Student: An arginine on a target loop sits at the heart of this site, in the bromodomain of Schizosaccharomyces pombe protein C631.02.

The target is: PMTKEQHKYIHAMLRQLRRGRDSIPFRAPVDPVKQNIPDYPTIIKNPIDLGTMQKKFSSGVYSSAQHFIDDMNLMFSNCFLYNGTESPVGVMGKNLQATFERQLKQL

The starting 65-residue minibinder is: IAALIAILARFFGAREQYTILYNEYLRRVYNKPPSEIDEEELEEYYRALQELEDQIEREDAAAEQ

This is the structural model for those sequences.
Amino acid sequence: PMTKEQHKYIHAMLRQLRRGRDSIPFRAPVDPVKQNIPDYPTIIKNPIDLGTMQKKFSSGVYSSAQHFIDDMNLMFSNCFLYNGTESPVGVMGKNLQATFERQLKQL
Amino acid sequence: IAALIAILARFFGAREQYTILYNEYLRRVYNKPPSEIDEEELEEYYRALQELEDQIEREDAAAEQ
């Protein structure tokens, strides 16, 4: 179960991660039509994003800090699978992941 | 893109402006190699998005008070 201290820390982390430029591709669910990437749903079967994670967090869906961490790692894994690590979005994902992992060490 | 931002401000509220510019930013980064990225253009979009987000937060806070 998530402690009050973990809850406060994750809340702050989500707000902080969202502020940077590297978070822009991850702030809302990928919309394959608007972004003209119609193959995205054929490759990514379990999409997740920071906005959805914020909603899940606020609704009490996350039963533990690890459950939240798994969603974050899923988001990064989806990004690298679809975009690769060298594309513009892939580089943004790597940067955000590094920030997340640094902050995670404080949890 | 200053003219686009001014036009959007005439016809749309902050949330609609954000959505439009957000999708324009994403279209410019998806499916492109780094060499095709116009960094100056993306910076202009990013600054506009940041200002709109701050405006939305201010409007939301005022509405709650």

How do they meet?

Tutor: That arginine, target R27, meets Y18 and Y22 on binder helix 2 and E53 on helix 3. All structures and binding effects here are computed, not measured.

Student: The first step combines N23L and P34I. Binder N23 hydrogen-bonds to target Q35, and loop residue P34 rests against target P88. What happens?

Tutor: The design ranks far lower, with no reliable placement. Losing a hydrogen bond or loop stiffness could be responsible.

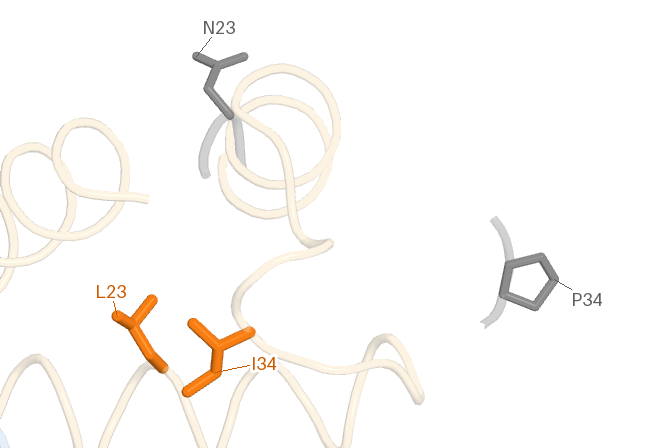
N23L and P34I, with the old binder overlaid on the new pose, show old side chains in gray and new in orange, while target residues, blue elsewhere, are too distant to draw. These views use one predicted model apiece and draw its polar contacts as dashes; the discussion ignores those that don't recur across predictions.

Student: What about Y30R? This helix 2 tyrosine lies against target Q35, I37 and V89.

Tutor: The modelled interaction gets weaker. Arginine hydrogen-bonds to target Q35 and N83 and still touches I37, but perhaps covers nonpolar V89 too poorly.

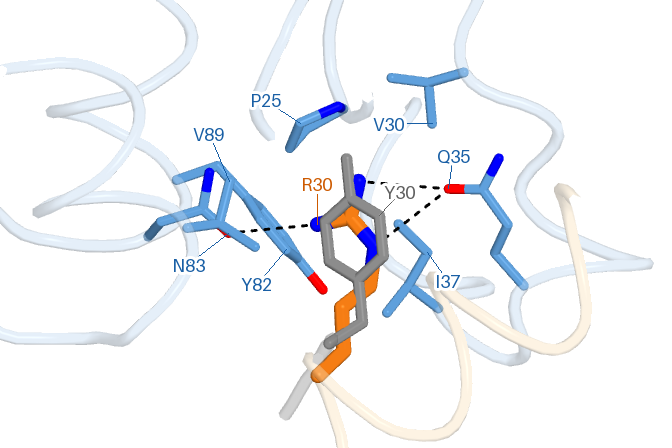
Y30R is shown with target Q35, I37, N83 and V89.

Student: And Y30L at that same patch, with N31F, where the asparagine grazes target N36 and I37?

Tutor: The calculation strongly disfavors the pair. It yields no dependable complex, so contacts cannot explain why.

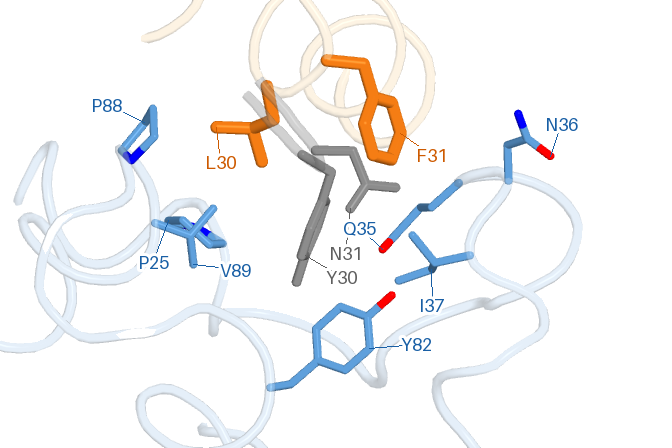
Y30L and N31F appear with target Q35, N36, I37 and V89.

Student: Next come Y22W and E43W. Binder Y22 lies against target I24, R27 and A28, hydrogen-bonding to the I24 and A28 backbone. E43, on helix 3, forms a salt bridge with target R21.

Tutor: This ranks far lower, and its placement is uncertain. Tryptophan may crowd the loop, and it cannot replace the salt bridge.

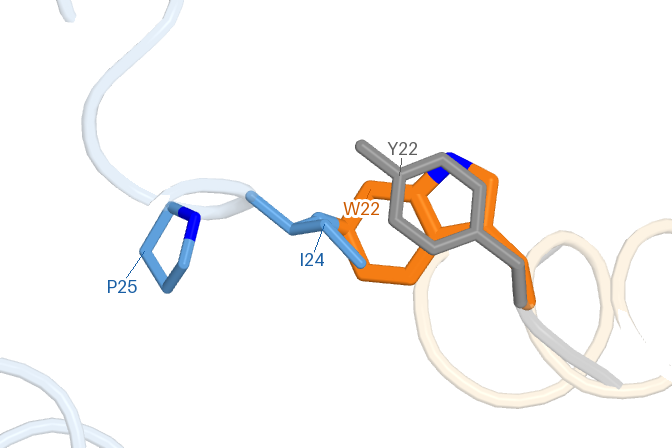
Y22W appears near target I24 and P25, with the old binder overlaid on the new pose.

Student: Suppose Y30R returns alongside Q50E, whose helix 3 glutamine only brushes target R19?

Tutor: The modelled interaction gets stronger, and this becomes the working design. Binder R30 hydrogen-bonds to target Q35 and touches I37, while E50 forms a salt bridge with target R27. Since Y30R alone ranks lower, the gain points to Q50E, probably through charge pairing.

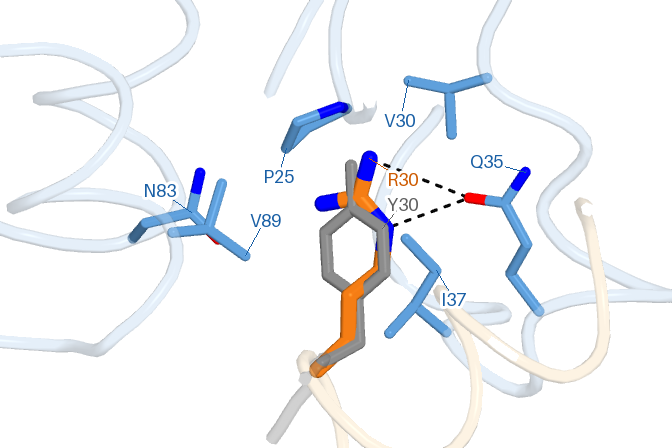
Y30R is drawn with target Q35, I37 and V89.

Student: How about Y22M with N23T? Binder Y22 now also bonds to the backbone of target R27, and N23 contacts target K34 and Q35.

Tutor: A much weaker binder is expected, without a settled pose. Methionine lacks the ring and hydroxyl, and threonine may be too short to reach Q35.

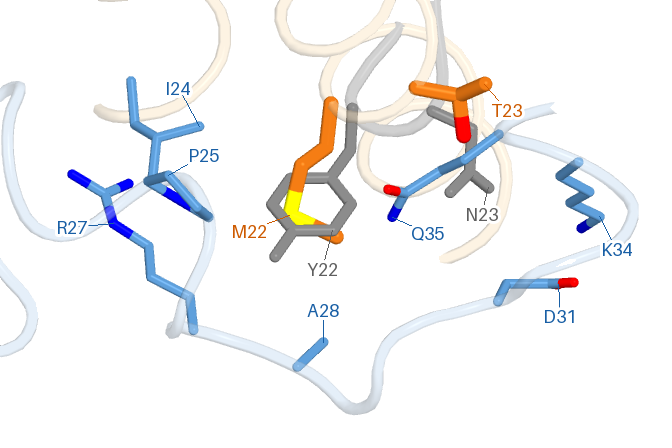
Y22M and N23T appear with target I24, R27, A28, K34 and Q35.

Student: The next step pairs I7T with Y46P. I7, on helix 1, has no lasting target contact. Y46, on helix 3, covers target G20, R21 and I24.

Tutor: The calculation favors it, so both replacements join the working design. Proline touches target R21 and I24, binder L49 reaches I24, and E50 pairs with R21. Proline usually strains helices, but here it may let its neighbors settle closer. Neither replacement is tried alone, so the credit is uncertain.

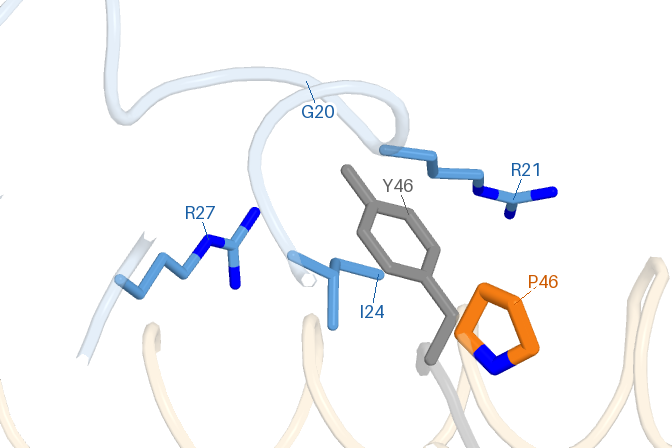
Y46P is shown with target G20, R21, I24 and R27.

Student: What of R27K with E53D? Binder R27 leans on target Q35 and N36, while E53 pairs with target R18 and R27.

Tutor: The ranking is essentially unchanged, and the working design stays. Both replacements preserve their charges and partners. Elsewhere, binder E57 gains a salt bridge to target R15 while E50 loses its bridge to R21, possibly an even trade.

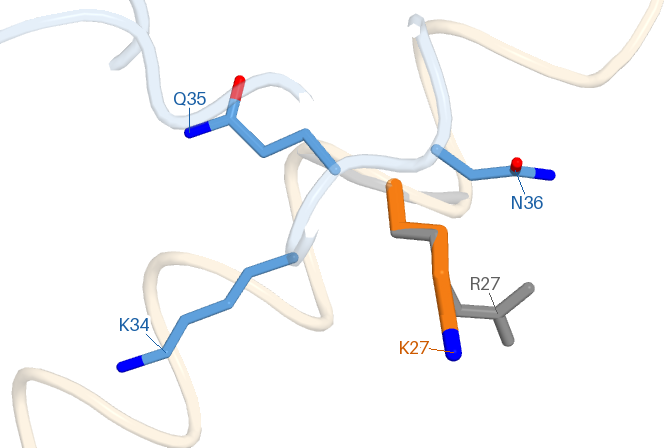
Binder R27K appears with target K34, Q35 and N36.

Student: And R27K with Y22Q, replacing the tyrosine that lies along target I24, R27 and A28?

Tutor: That ranks far lower, with no trustworthy arrangement. Because R27K is tolerated in the previous pair, losing the tyrosine is the likelier cause.

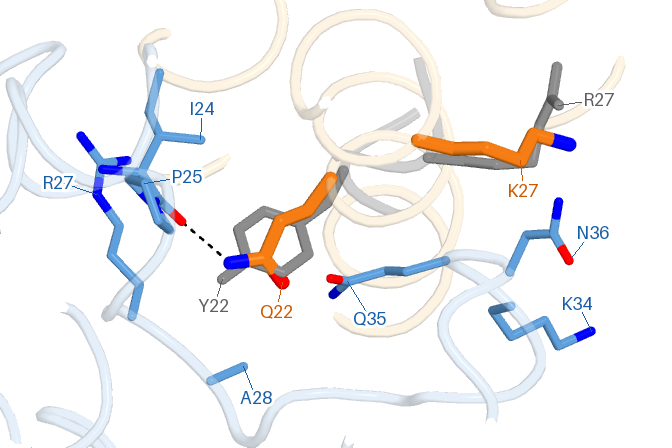
Y22Q and R27K are drawn with target I24, R27, A28, Q35 and N36.

Student: What does Y22R alone do at that spot?

Tutor: The modelled interaction gets much weaker. Arginine bonds to the backbone of target I24, P25 and A28, but loses the tyrosine's contacts with target R27. Hydrogen bonds alone seem insufficient, and positive charge may suit this arginine-rich surface poorly.

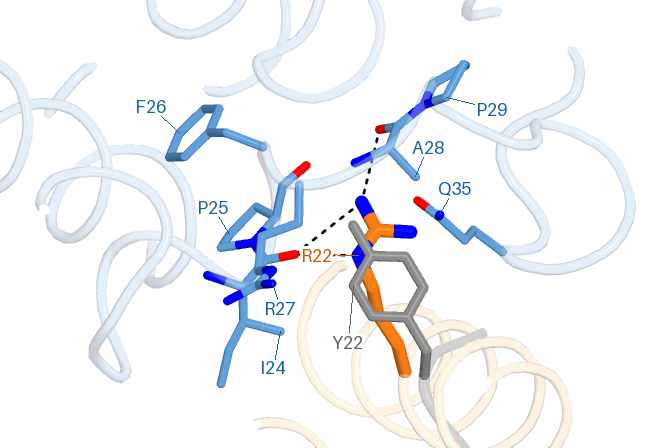
Y22R is shown with target I24, P25, R27 and A28.

Student: Then Y22R with E53D, shortening the acid that meets target R18 and R27?

Tutor: It is disfavored, though less severely. Binder R22 makes the same backbone bonds, and D53 pairs only with target R27. Aspartate appears to soften the loss.

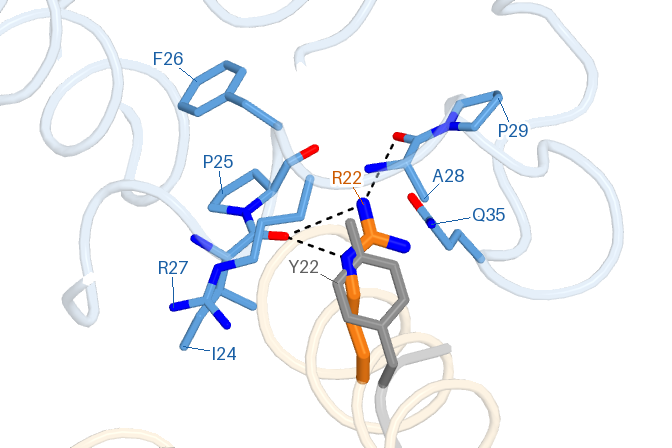
Y22R appears beside target I24, P25, R27 and A28.

Student: And E53D by itself, facing those same arginines?

Tutor: This is expected to be a stronger binder and becomes the working design. D53 keeps the bridges to target R18 and R27, so the contacts do not explain the gain. A shorter side chain may cost less to hold still.

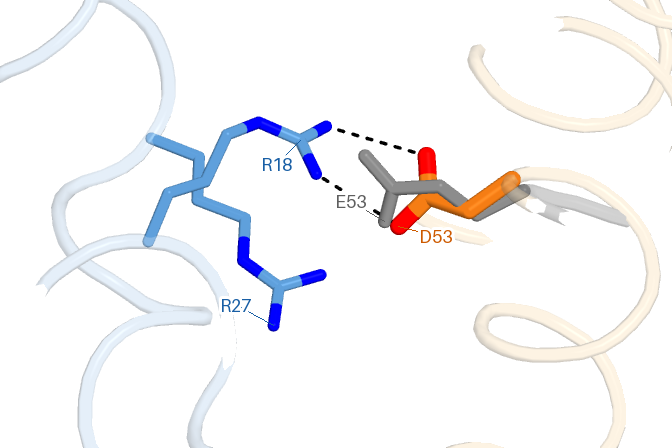
E53D is shown with target R18 and R27.

Student: Next are R27Q and R47W. Binder R27 touches target Q35 and N36, and R47, on helix 3, skims target R21.

Tutor: The design ranks far lower and cannot be placed reliably. Both replacements remove positive charge, but the cause remains unclear.

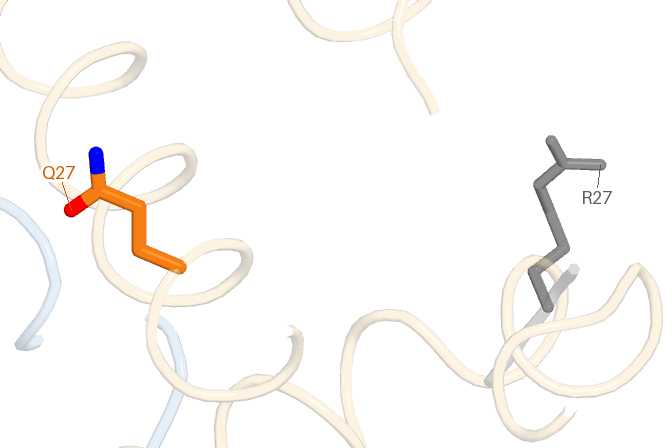
Binder R27Q is shown with the old binder overlaid on the new pose and no target residue near enough to draw.

Student: What about N31H with E50N? Binder N31 now bonds to the backbone of target Q35, and E50 pairs with target R21.

Tutor: The calculation strongly disfavors them. Histidine bonds to the backbone of target N36 instead, N50 hydrogen-bonds to target R27, and binder Y22 loses its hold on that arginine. Removing the acid plausibly hurts, though histidine may contribute.

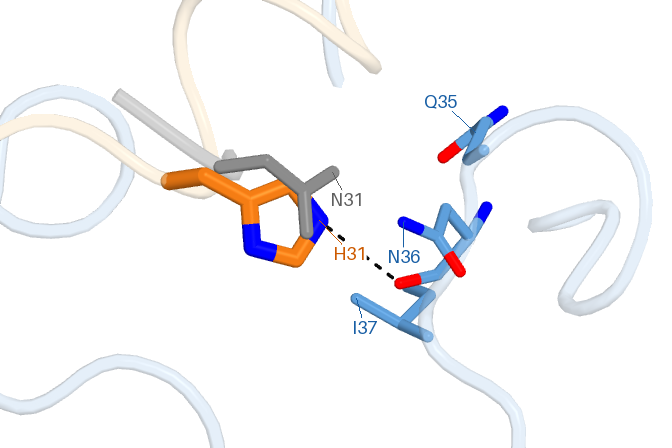
N31H appears with target Q35, N36 and I37.

Student: And N23K with P46E? Binder N23 touches target K34 and bonds to Q35, while P46 sits against target R21 and I24.

Tutor: A far weaker binder is expected, with no clear docking position. Lysine might repel target K34, or glutamate might fit poorly against I24.

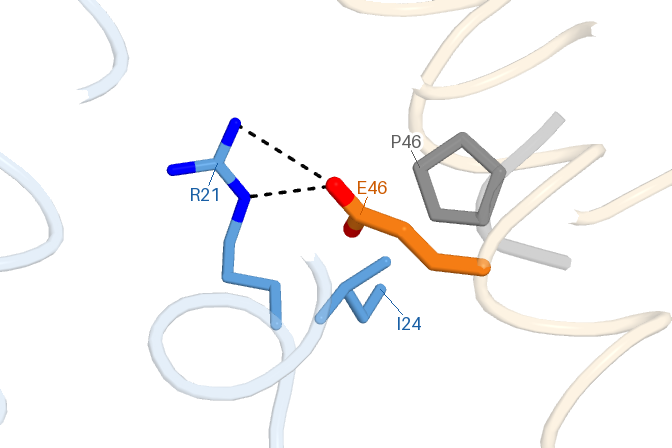
P46E is drawn with target R21 and I24.

Student: How does P46F fare on that same surface?

Tutor: The modelled interaction gets much weaker. Phenylalanine covers target G20, R21 and I24, but binder E43 and E50 lose their bridges to R21, and L49 leaves I24. The ring probably displaces those neighbors, as the original tyrosine may do for L49 and E50.

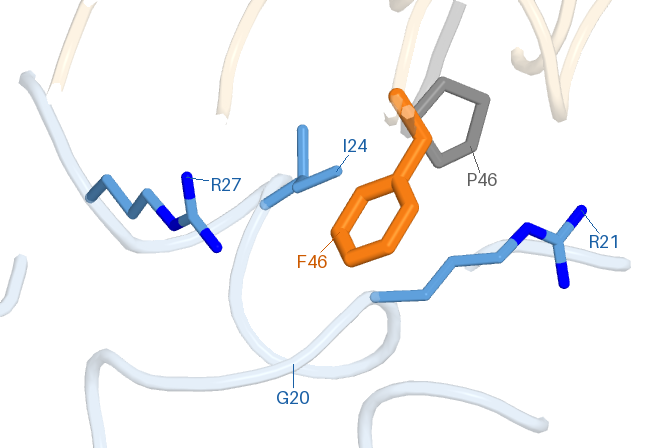
P46F appears with target G20, R21, I24 and R27.

Student: What about V29S? This helix 2 valine only lightly meets target P88 and V89.

Tutor: It ranks far lower, with no convincing pose. Such faint contacts hardly explain that, though valine may support nonpolar packing that serine cannot.

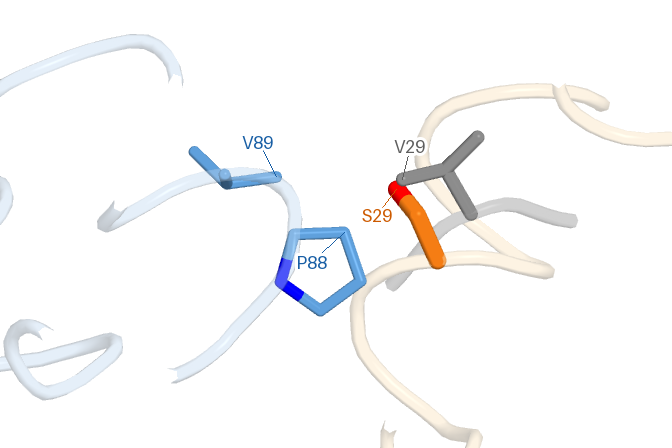
V29S is shown with target P88 and V89.

Student: Which design comes out best overall?

Tutor: The one carrying I7T, Y30R, Y46P, Q50E and E53D. It ranks far higher than the start, with a confidently predicted interface.

Its sequence is: IAALIATLARFFGAREQYTILYNEYLRRVRNKPPSEIDEEELEEYPRALEELDDQIEREDAAAEQ

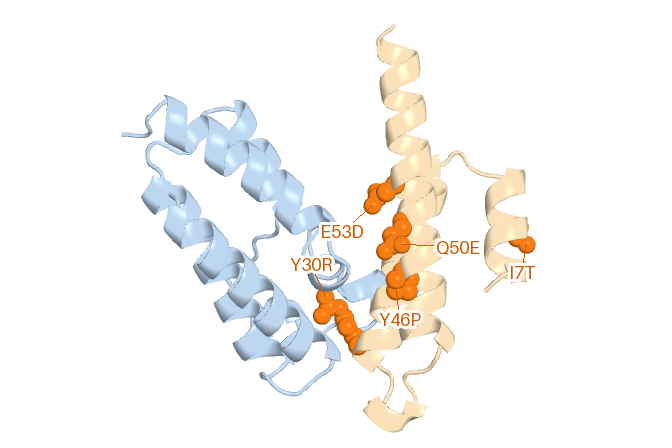
The final complex shows the target in pale blue and the binder in pale orange, with side chains that differ from the start as orange spheres.

Student: So what does this target want from a binder?

Tutor: The predictions favor tyrosine at binder position 22, packing against target I24, R27 and A28 while bonding to their backbone. They favor acids on helix 3 facing the target's arginines: E43 and E50 toward R21, and the shorter D53 toward R18 and R27. Compact P46 and nonpolar L49 cover target I24.

Around target Q35, the favored design keeps polar N23, R27, R30 and N31, although that evidence comes mostly from paired replacements, and Y30R is favored only alongside Q50E. The predictions argue against replacing Y22, putting a bulky ring at position 46, or trading V29 for a small polar side chain.